# Substitutions in a nanobody designed against CopC

The starting design was a 122-residue nanobody (VHH) modelled against copper resistance protein CopC from an Oxalobacteraceae bacterium. It met the target with all three CDR loops and part of its framework. All structures and binding changes here were computed by a model, not measured.

Target sequence: MNYFSFKRIFTIAAATLLASLAQLSWAHAVLQKSSPASNAVLSAAPKEIRTAFNEALEAAFSTITVSDDIGKMVATAKSNVDPADPKAMSLALPPMTAGRYHVKWTAVTVDGHRTHGTYTFSVRK

Starting nanobody: QVQLQESGGGLVQAGGSLRLSCAKSGRFSFLKATGWFRQAPGKEREFVAAIQEEGGKTNYADSVKGRFTILRDKGMNTAYLQMNSLEPEDTAVYYCAATLDDDIPDGDEFFWGQGTQVTVSS

The predicted pose of the binder on its target:
Amino acid sequence: MNYFSFKRIFTIAAATLLASLAQLSWAHAVLQKSSPASNAVLSAAPKEIRTAFNEALEAAFSTITVSDDIGKMVATAKSNVDPADPKAMSLALPPMTAGRYHVKWTAVTVDGHRTHGTYTFSVRK
Amino acid sequence: QVQLQESGGGLVQAGGSLRLSCAKSGRFSFLKATGWFRQAPGKEREFVAAIQEEGGKTNYADSVKGRFTILRDKGMNTAYLQMNSLEPEDTAVYYCAATLDDDIPDGDEFFWGQGTQVTVSS
Repeated sequence: MNYFSFKRIFTIAAATLLASLAQLSWAHAVLQKSSPASNAVLSAAPKEIRTAFNEALEAAFSTITVSDDIGKMVATAKSNVDPADPKAMSLALPPMTAGRYHVKWTAVTVDGHRTHGTYTFSVRK
Repeated sequence: QVQLQESGGGLVQAGGSLRLSCAKSGRFSFLKATGWFRQAPGKEREFVAAIQEEGGKTNYADSVKGRFTILRDKGMNTAYLQMNSLEPEDTAVYYCAATLDDDIPDGDEFFWGQGTQVTVSS
């Protein structure tokens, strides 16, 4: 067995193992899109928040909330994972006044892994 | 702040029944949802069932609909998973899970139990 062939086999095996580990790390939910978009400035108050993720979500543990710029919660309804598209969840919004709003999301995948994040949007005066 | 302790796992023959319990302690009155996940050997962990604490709405994985029922007691300090018509494919470690209401401002809001083994023999 020559030295060169052994190094190639070891290198290939190491690369495939690393690729497998990278795929395992992608089980986390990542926010791909939102409506309103992050940092959007809207001329009309939105009627819903809609978020889209790379992974299917579990409905009871996944959530969206919205607060105003003094920290008061806006939405009175619970968020919902779309039964026709379990990578998406939405929150119906009440009538909203002009101002800056903070969206907080928590996404739980079917394997129980939890991620969270925040973003903002504004409604023009 | 919330501890979850599962019990009721064991060995059962196919077609049999088991009831799992998840005892909650600590500050559990602020939970948003309680549920069950499972992990079979060599498989990914999967969702089984959940109950929303407000309103009591339940969700089930398709693989268990009609066979499993999530329940809770009046004090809401114990959740149950009634498992009927068990199949060998239900063999797994079952985990209780819970999350806090989004109104709670602190840290990590997701809790797991340590798991209980369910083994269904053919």

Numbering is sequential along each chain, not by an antibody scheme. The target's Phe61, on a short helix, lay among binder residues Ala33, Phe37, Ala50, Thr99 and Phe110. The framework covered the target's Val110 to Gly112, with binder Phe47 making a backbone-to-backbone hydrogen bond to Val110. Binder Lys32 and Asp102 hydrogen-bonded to target Thr63, while salt bridges joined binder Glu54 to target Lys78, and binder Glu109 to target Lys104 and Arg114.

## 1. p.Gln52Arg

The CDR2 substitution p.Gln52Arg was predicted to be beneficial relative to the starting design. Glutamine had only grazed target Ala60, whereas arginine packed against it and hydrogen-bonded to the backbone of target Ala59 and Ser79. Its length and multiple donors probably let it reach carbonyls that glutamine could not. Elsewhere, target Arg114 traded its salt bridge with binder Glu109 for a backbone hydrogen bond with binder Asp108. This design became the reference, the running best on which further substitutions were made.

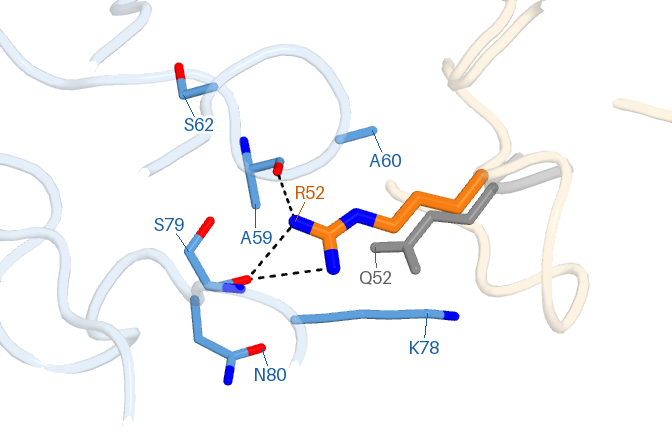
The p.Gln52Arg site, with the old side chain gray, the new one orange and target residues, including Ala59, Ala60 and Ser79, blue. Each close-up shows one of several predicted models, with close polar atoms joined by dashes; the text goes by what most predictions agree on, which may be fewer bonds.

## 2. p.Gly55Arg and p.Phe110Met

Together, p.Gly55Arg in CDR2 and p.Phe110Met in CDR3 were predicted to be neutral, so the reference stayed. Binder position 55 had no stable target contact in either form. Methionine kept phenylalanine's contacts with target Phe61, Val108 and Arg114, though not Gly112, suggesting that a flexible hydrophobic chain could replace the ring. Binder Arg52 lost its bond to target Ser79.

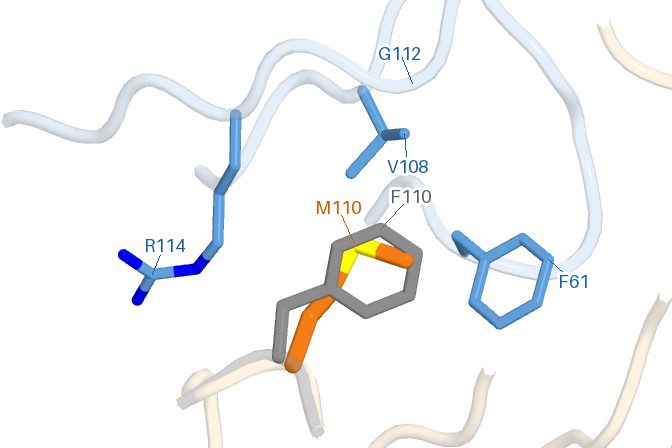
The p.Phe110Met site beside target Phe61, Val108, Gly112 and Arg114.

## 3. p.Gly107Ala

In CDR3, p.Gly107Ala was predicted to be strongly deleterious and was dropped. The glycine had no lasting target contact, and the variant could not be placed reliably, so contacts did not explain the result. The loop may have needed a backbone conformation that glycine adopts more easily.

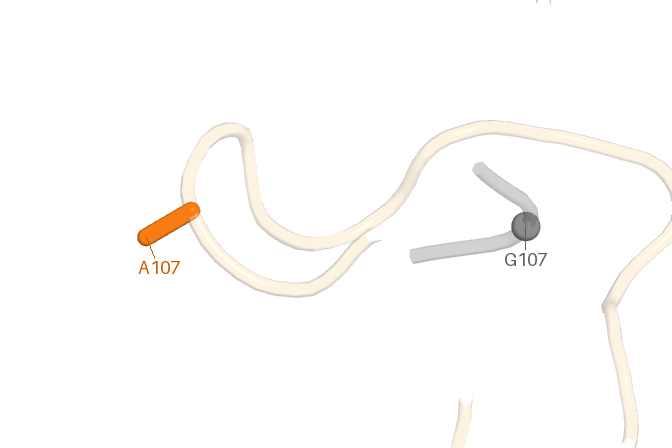
The p.Gly107Ala variant on the reference pose, with no target residue near enough to draw.

## 4. p.Thr99Ser and p.Phe110Lys

The CDR3 pair p.Thr99Ser and p.Phe110Lys was predicted to be strongly deleterious and was not kept. Both original residues had rested on target Phe61, and no convincing binding mode remained. Serine removed a methyl group and lysine brought charge to a nonpolar patch beside target Arg114. Either could have been responsible.

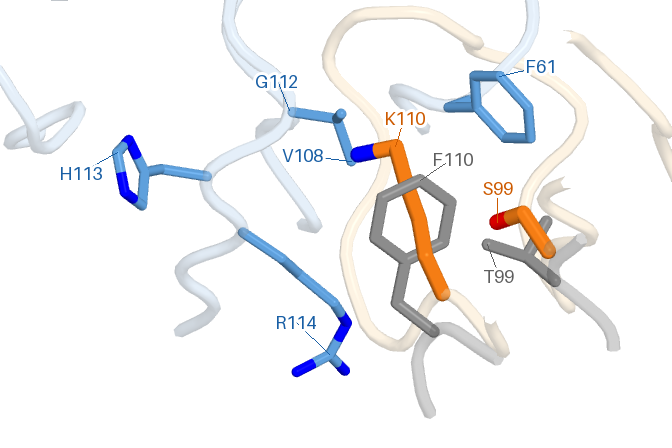
The p.Thr99Ser and p.Phe110Lys variant on the reference pose, near target Phe61, Val108 and Arg114.

## 5. p.Ile104Gly

The prediction for p.Ile104Gly in CDR3 was strongly deleterious, and the reference stood. The isoleucine had no steady partner on the target, yet without it the binder's placement became uncertain. Contacts offered no explanation, although losing a branched side chain might have loosened the loop.

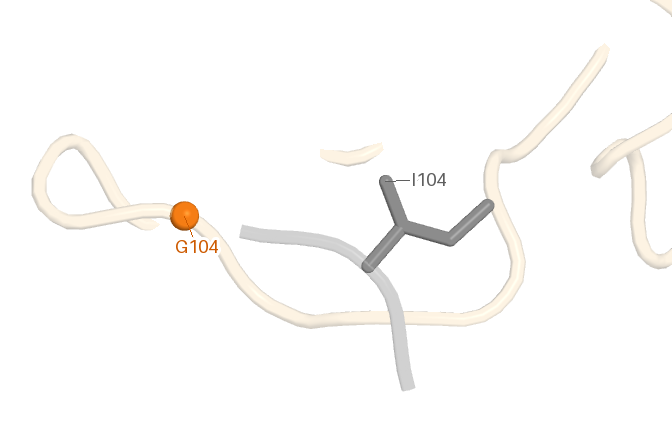
The p.Ile104Gly variant on the reference pose, with no target residue in drawing range.

## 6. p.Thr99Phe

On its own, p.Thr99Phe was predicted to be deleterious and was set aside. Threonine had packed against target Phe61, while the variant had no dependable pose. Although aromatic rings often pair well, this one was probably too bulky for the space.

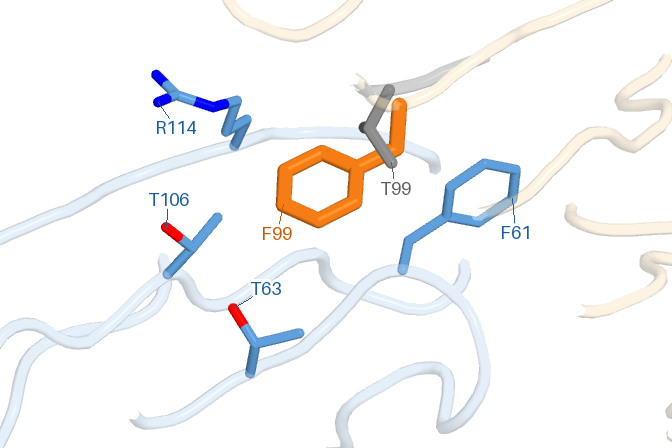
The p.Thr99Phe variant on the reference pose, with target Phe61, Thr63, Thr106 and Arg114.

## 7. p.Thr99Ser and p.Glu109Trp

Combining p.Thr99Ser with p.Glu109Trp in CDR3 was predicted to be strongly deleterious, and neither was retained. In the reference, binder Thr99 touched target Phe61 and binder Glu109 had no persistent contact. The variant's orientation was unresolved. Both designs containing Ser99 fared badly, which would fit reduced packing on Phe61, but serine was never tested alone.

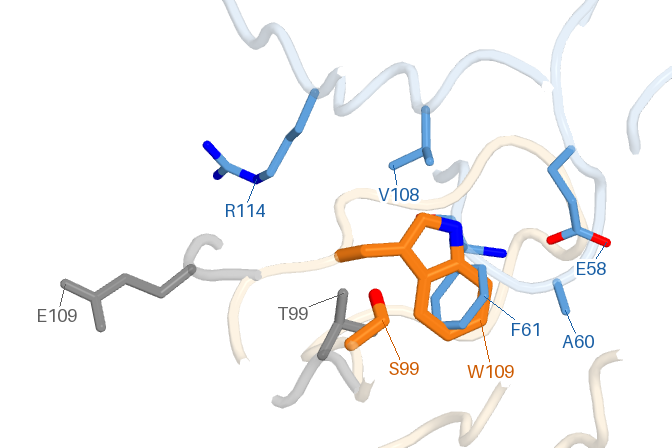
The p.Thr99Ser and p.Glu109Trp variant on the reference pose, near target Phe61, Val108 and Arg114.

## 8. p.Phe110Asp

The single substitution p.Phe110Asp was predicted to be strongly deleterious and was discarded. The ring had lain against target Phe61, Val108, Gly112 and Arg114, and aspartate gave no reliable complex. Lost packing and the cost of burying a carboxylate probably outweighed any attraction to Arg114.

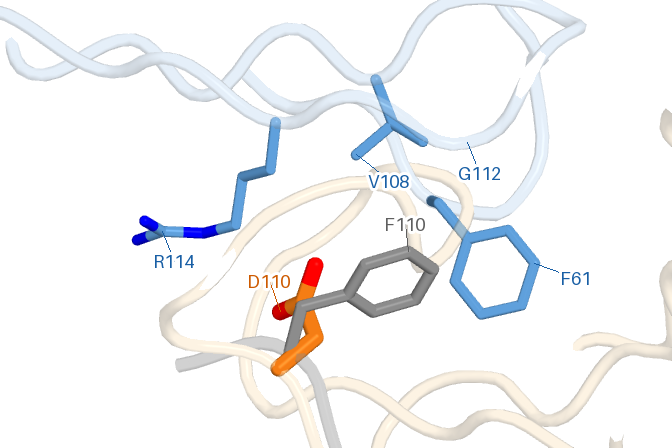
The p.Phe110Asp variant on the reference pose, with target Phe61, Val108, Gly112 and Arg114.

## 9. p.Asn59Trp and p.Thr99Ile

The design with p.Asn59Trp in CDR2 and p.Thr99Ile in CDR3 was predicted to be strongly beneficial and became the reference. Tryptophan exchanged asparagine's hydrogen bond to target Glu58 for packing on target Ala59 and Ala60. Isoleucine, branched like threonine but without its hydroxyl, stayed against target Phe61. Both plausibly suited this nonpolar helix, though their contributions were not separated.

Binder Phe47 also gained contact with target Phe61. New hydrogen bonds linked binder Arg52 to the backbone of target Ala60, and binder Asp108 to target Thr106, while the Arg52 bond to target Ser79 disappeared.

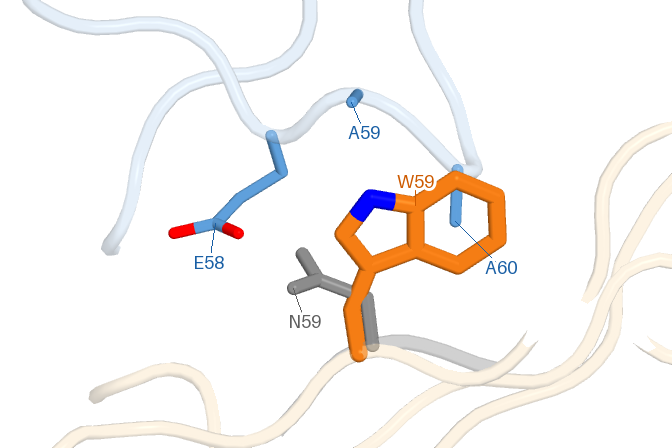
The p.Asn59Trp site beside target Glu58, Ala59 and Ala60.

## 10. p.Ile99Thr and p.Asp108Pro

The reversion p.Ile99Thr, joined by p.Asp108Pro in CDR3, was predicted to be strongly deleterious and was not adopted. Threonine still touched target Phe61. Proline, however, lost aspartate's packing and hydrogen bond with target Thr106, as well as its salt bridge and backbone hydrogen bond with target Arg114. Proline has neither a charge nor a backbone NH, which fits these losses, but the reversion may also have contributed.

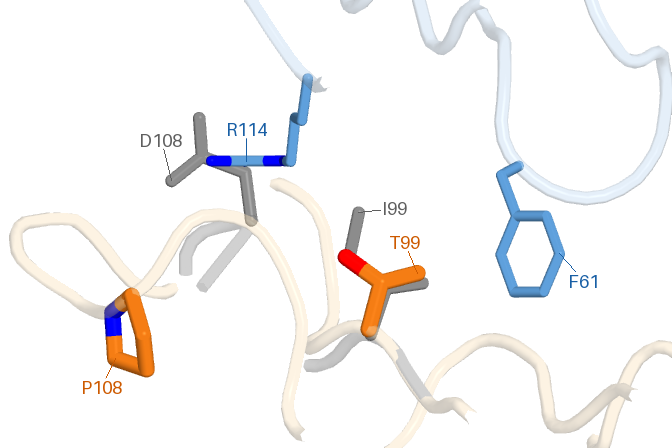
The p.Ile99Thr and p.Asp108Pro sites, with the old binder laid onto the new pose near target Phe61 and Arg114.

## 11. p.Lys32Ala and p.Phe110Arg

Pairing p.Lys32Ala in CDR1 with p.Phe110Arg was predicted to be strongly deleterious, leaving the reference unchanged. Binder Lys32 had by then only brushed target Ala60, Phe61 and Thr63, whereas binder Phe110 still covered the patch around target Val108. The variant could not be positioned with confidence. Charge at binder position 110 was a likely cause, as in designs 4 and 8, though it was not isolated here.

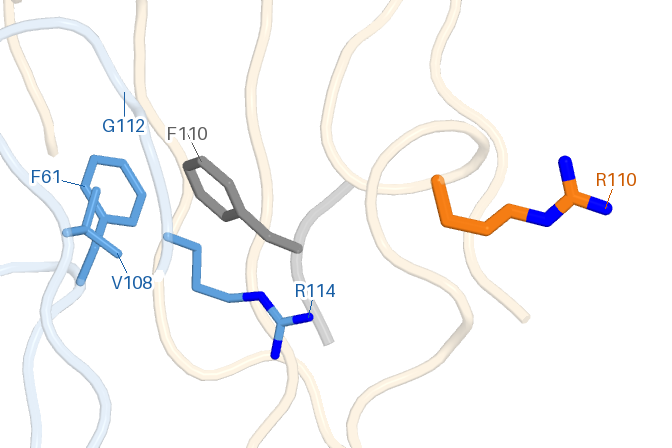
The p.Phe110Arg site on the reference pose, with target Phe61, Val108, Gly112 and Arg114.

## 12. p.Asp106Thr

The CDR3 substitution p.Asp106Thr was predicted to be neutral and was not carried forward. Neither side chain held a target contact. Nearby, binder Glu109 gained packing and a salt bridge with target Arg114, while binder Asp108 lost its contacts with target Thr106 and its backbone bond with Arg114. These shifts may have cancelled out.

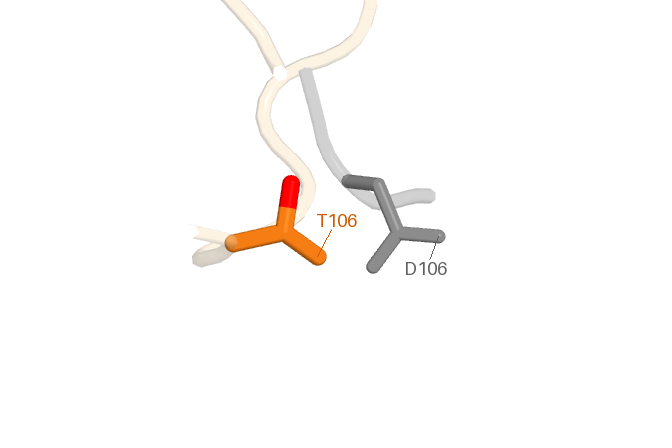
The p.Asp106Thr site, with the old binder laid onto the new pose and no target residue close enough to show.

## 13. p.Pro105Asn and p.Phe110Ile

Made together in CDR3, p.Pro105Asn and p.Phe110Ile were predicted to be beneficial, giving a new reference. Binder position 105 had no stable target contact before or after. Isoleucine kept the packing on target Phe61 and Arg114 but gave up target Val108 and Gly112.

Binder Arg52 gained hydrogen bonds to the backbone of target Ser62 and Ser79. Binder Ala97 met target Phe61 as binder Phe37 and Phe47 left it, and binder Asp102 lost its bond to target Thr63. The interface may have settled into a better fit, but neither substitution could be credited alone.

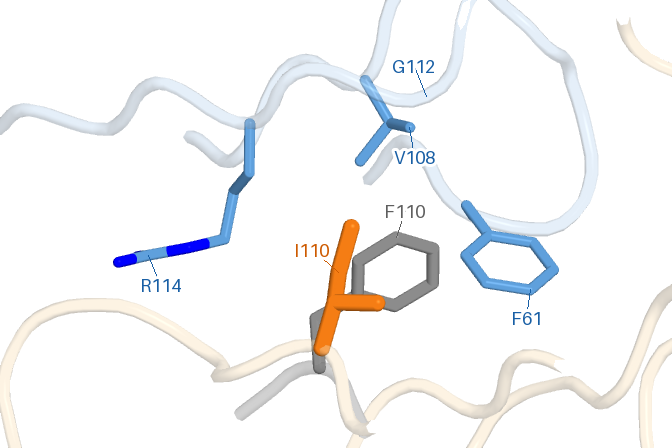
The p.Phe110Ile site beside target Phe61, Val108, Gly112 and Arg114.

## 14. p.Arg52Pro

In CDR2, p.Arg52Pro was predicted to be strongly deleterious and was rejected. Arginine had bonded to the backbone of target Ala59, Ala60, Ser62 and Ser79 and packed on Ala60. Proline, which cannot donate hydrogen bonds, kept none of this and may also have distorted the loop. Binder Lys32 and Ala33 lost target Thr63 and Ala60, respectively, although binder Phe37 regained target Phe61.

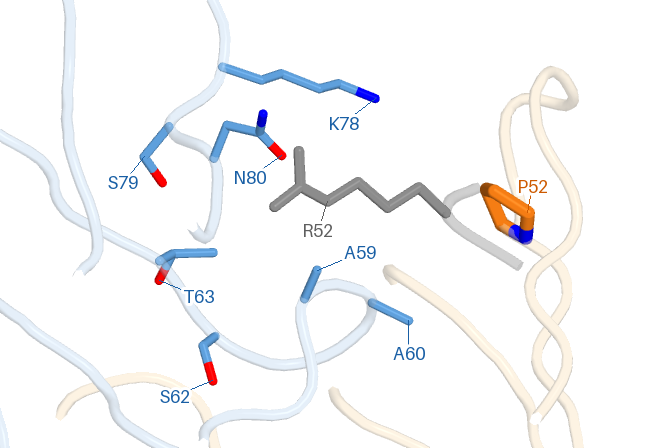
The p.Arg52Pro site with target residues including Ala59, Ala60, Ser62 and Ser79.

## 15. p.Ile99Val and p.Asp102Tyr

For p.Ile99Val with p.Asp102Tyr, both in CDR3, the prediction was strongly deleterious, and the reference held. Valine still touched target Phe61, while tyrosine lost aspartate's marginal contact with target Lys104. Binder Arg52 lost its bonds to target Ser62 and Ser79, binder Lys32 stopped packing on target Thr63, and binder Phe37 regained Phe61. The local changes explained little, and either substitution might have shifted how the binder sat.

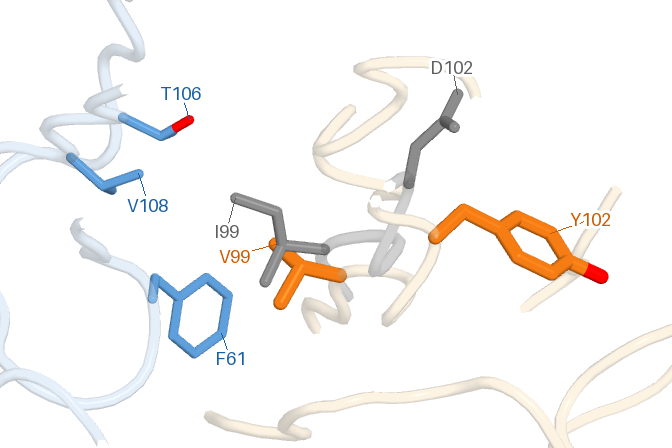
The p.Ile99Val and p.Asp102Tyr sites with target Phe61, Thr106 and Val108.

## 16. p.Arg52Val

The substitution p.Arg52Val was predicted to be deleterious, so arginine stayed. Valine preserved the packing on target Ala60 but none of the hydrogen bonds, suggesting that those bonds mattered. Binder Lys32 lost its packing on target Thr63. Binder Phe37, Asp106 and Asp108 gained contacts with target Phe61, Thr118 and Thr106, respectively, which may have helped make valine less costly than proline.

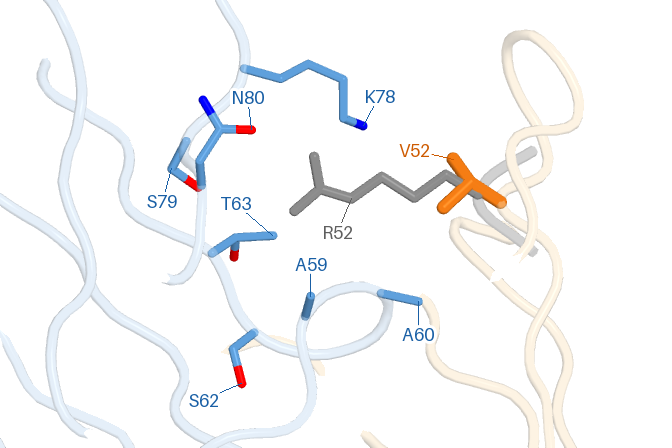
The p.Arg52Val site with target residues including Ala59, Ala60, Ser62 and Ser79.

## 17. p.Ala50Ile and p.Asp106Trp

The combination of p.Ala50Ile in CDR2 and p.Asp106Trp in CDR3 was predicted to be strongly deleterious and was dropped. The alanine had packed on target Phe61, and the aspartate had skimmed target His116. No trustworthy pose emerged. Isoleucine may have crowded Phe61, or tryptophan may have disturbed CDR3.

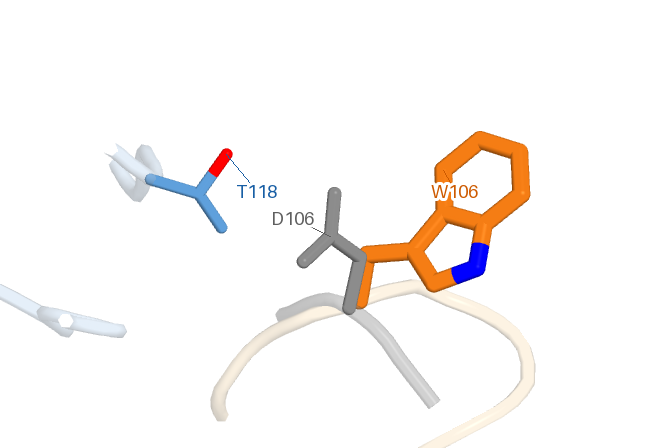
The p.Asp106Trp site on the reference pose, near target Thr118.

## 18. p.Gly35Arg

In CDR1, p.Gly35Arg was predicted to be strongly deleterious and was not kept. Glycine had lain just within reach of target Phe61, and the variant had no well-defined placement. There was probably no room for a long, charged side chain beside that ring.

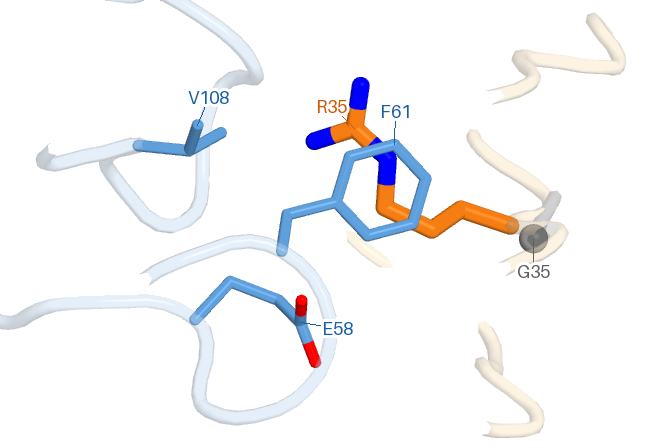
The p.Gly35Arg variant on the reference pose, with target Glu58, Phe61 and Val108.

## The resulting nanobody

Design 13 was the best overall, carrying p.Gln52Arg, p.Asn59Trp, p.Thr99Ile, p.Pro105Asn and p.Phe110Ile. Its predicted binding was far better than that of the starting design, and its interface was modelled with confidence.

Final sequence: QVQLQESGGGLVQAGGSLRLSCAKSGRFSFLKATGWFRQAPGKEREFVAAIREEGGKTWYADSVKGRFTILRDKGMNTAYLQMNSLEPEDTAVYYCAAILDDDINDGDEIFWGQGTQVTVSS

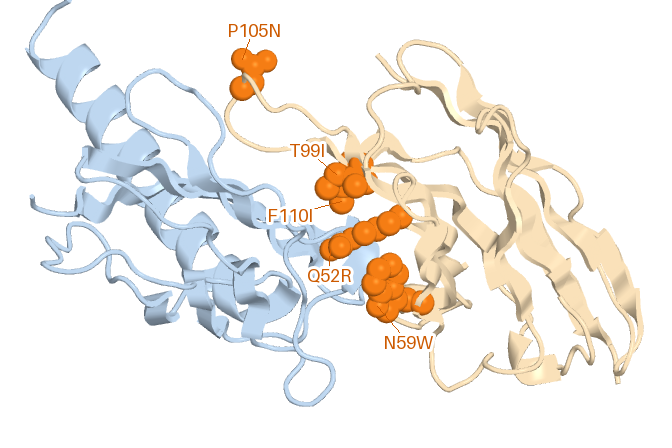
The whole final complex, with the target pale blue, the binder pale orange and side chains that differ from the start as orange spheres.

## What CopC wants from a binder

The predictions favored a close-fitting, nonpolar pocket for target Phe61, made of small binder residues (Ala33, Gly35, Ala50 and Ala97) and isoleucines at 99 and 110. Phenylalanine and methionine also appeared acceptable at 110. Binder Trp59 extended the nonpolar cover over target Ala59 and Ala60. The tryptophan and both isoleucines arrived in paired substitutions, so their individual value remained uncertain.

Around this core, the predictions favored arginine at binder position 52, donating hydrogen bonds to the target backbone. The best design also kept binder Asp108 against target Lys104, Thr106 and Arg114, binder Glu54 against target Lys78, and binder Lys32 against target Thr63. Its framework still covered target Val110 to Gly112.

The predictions disfavored charge at binder position 110, phenylalanine and possibly serine at 99, arginine at 35, proline or valine at 52, and probably proline at 108. They also favored keeping binder Ile104 and Gly107, which may have shaped CDR3 without steadily touching the target.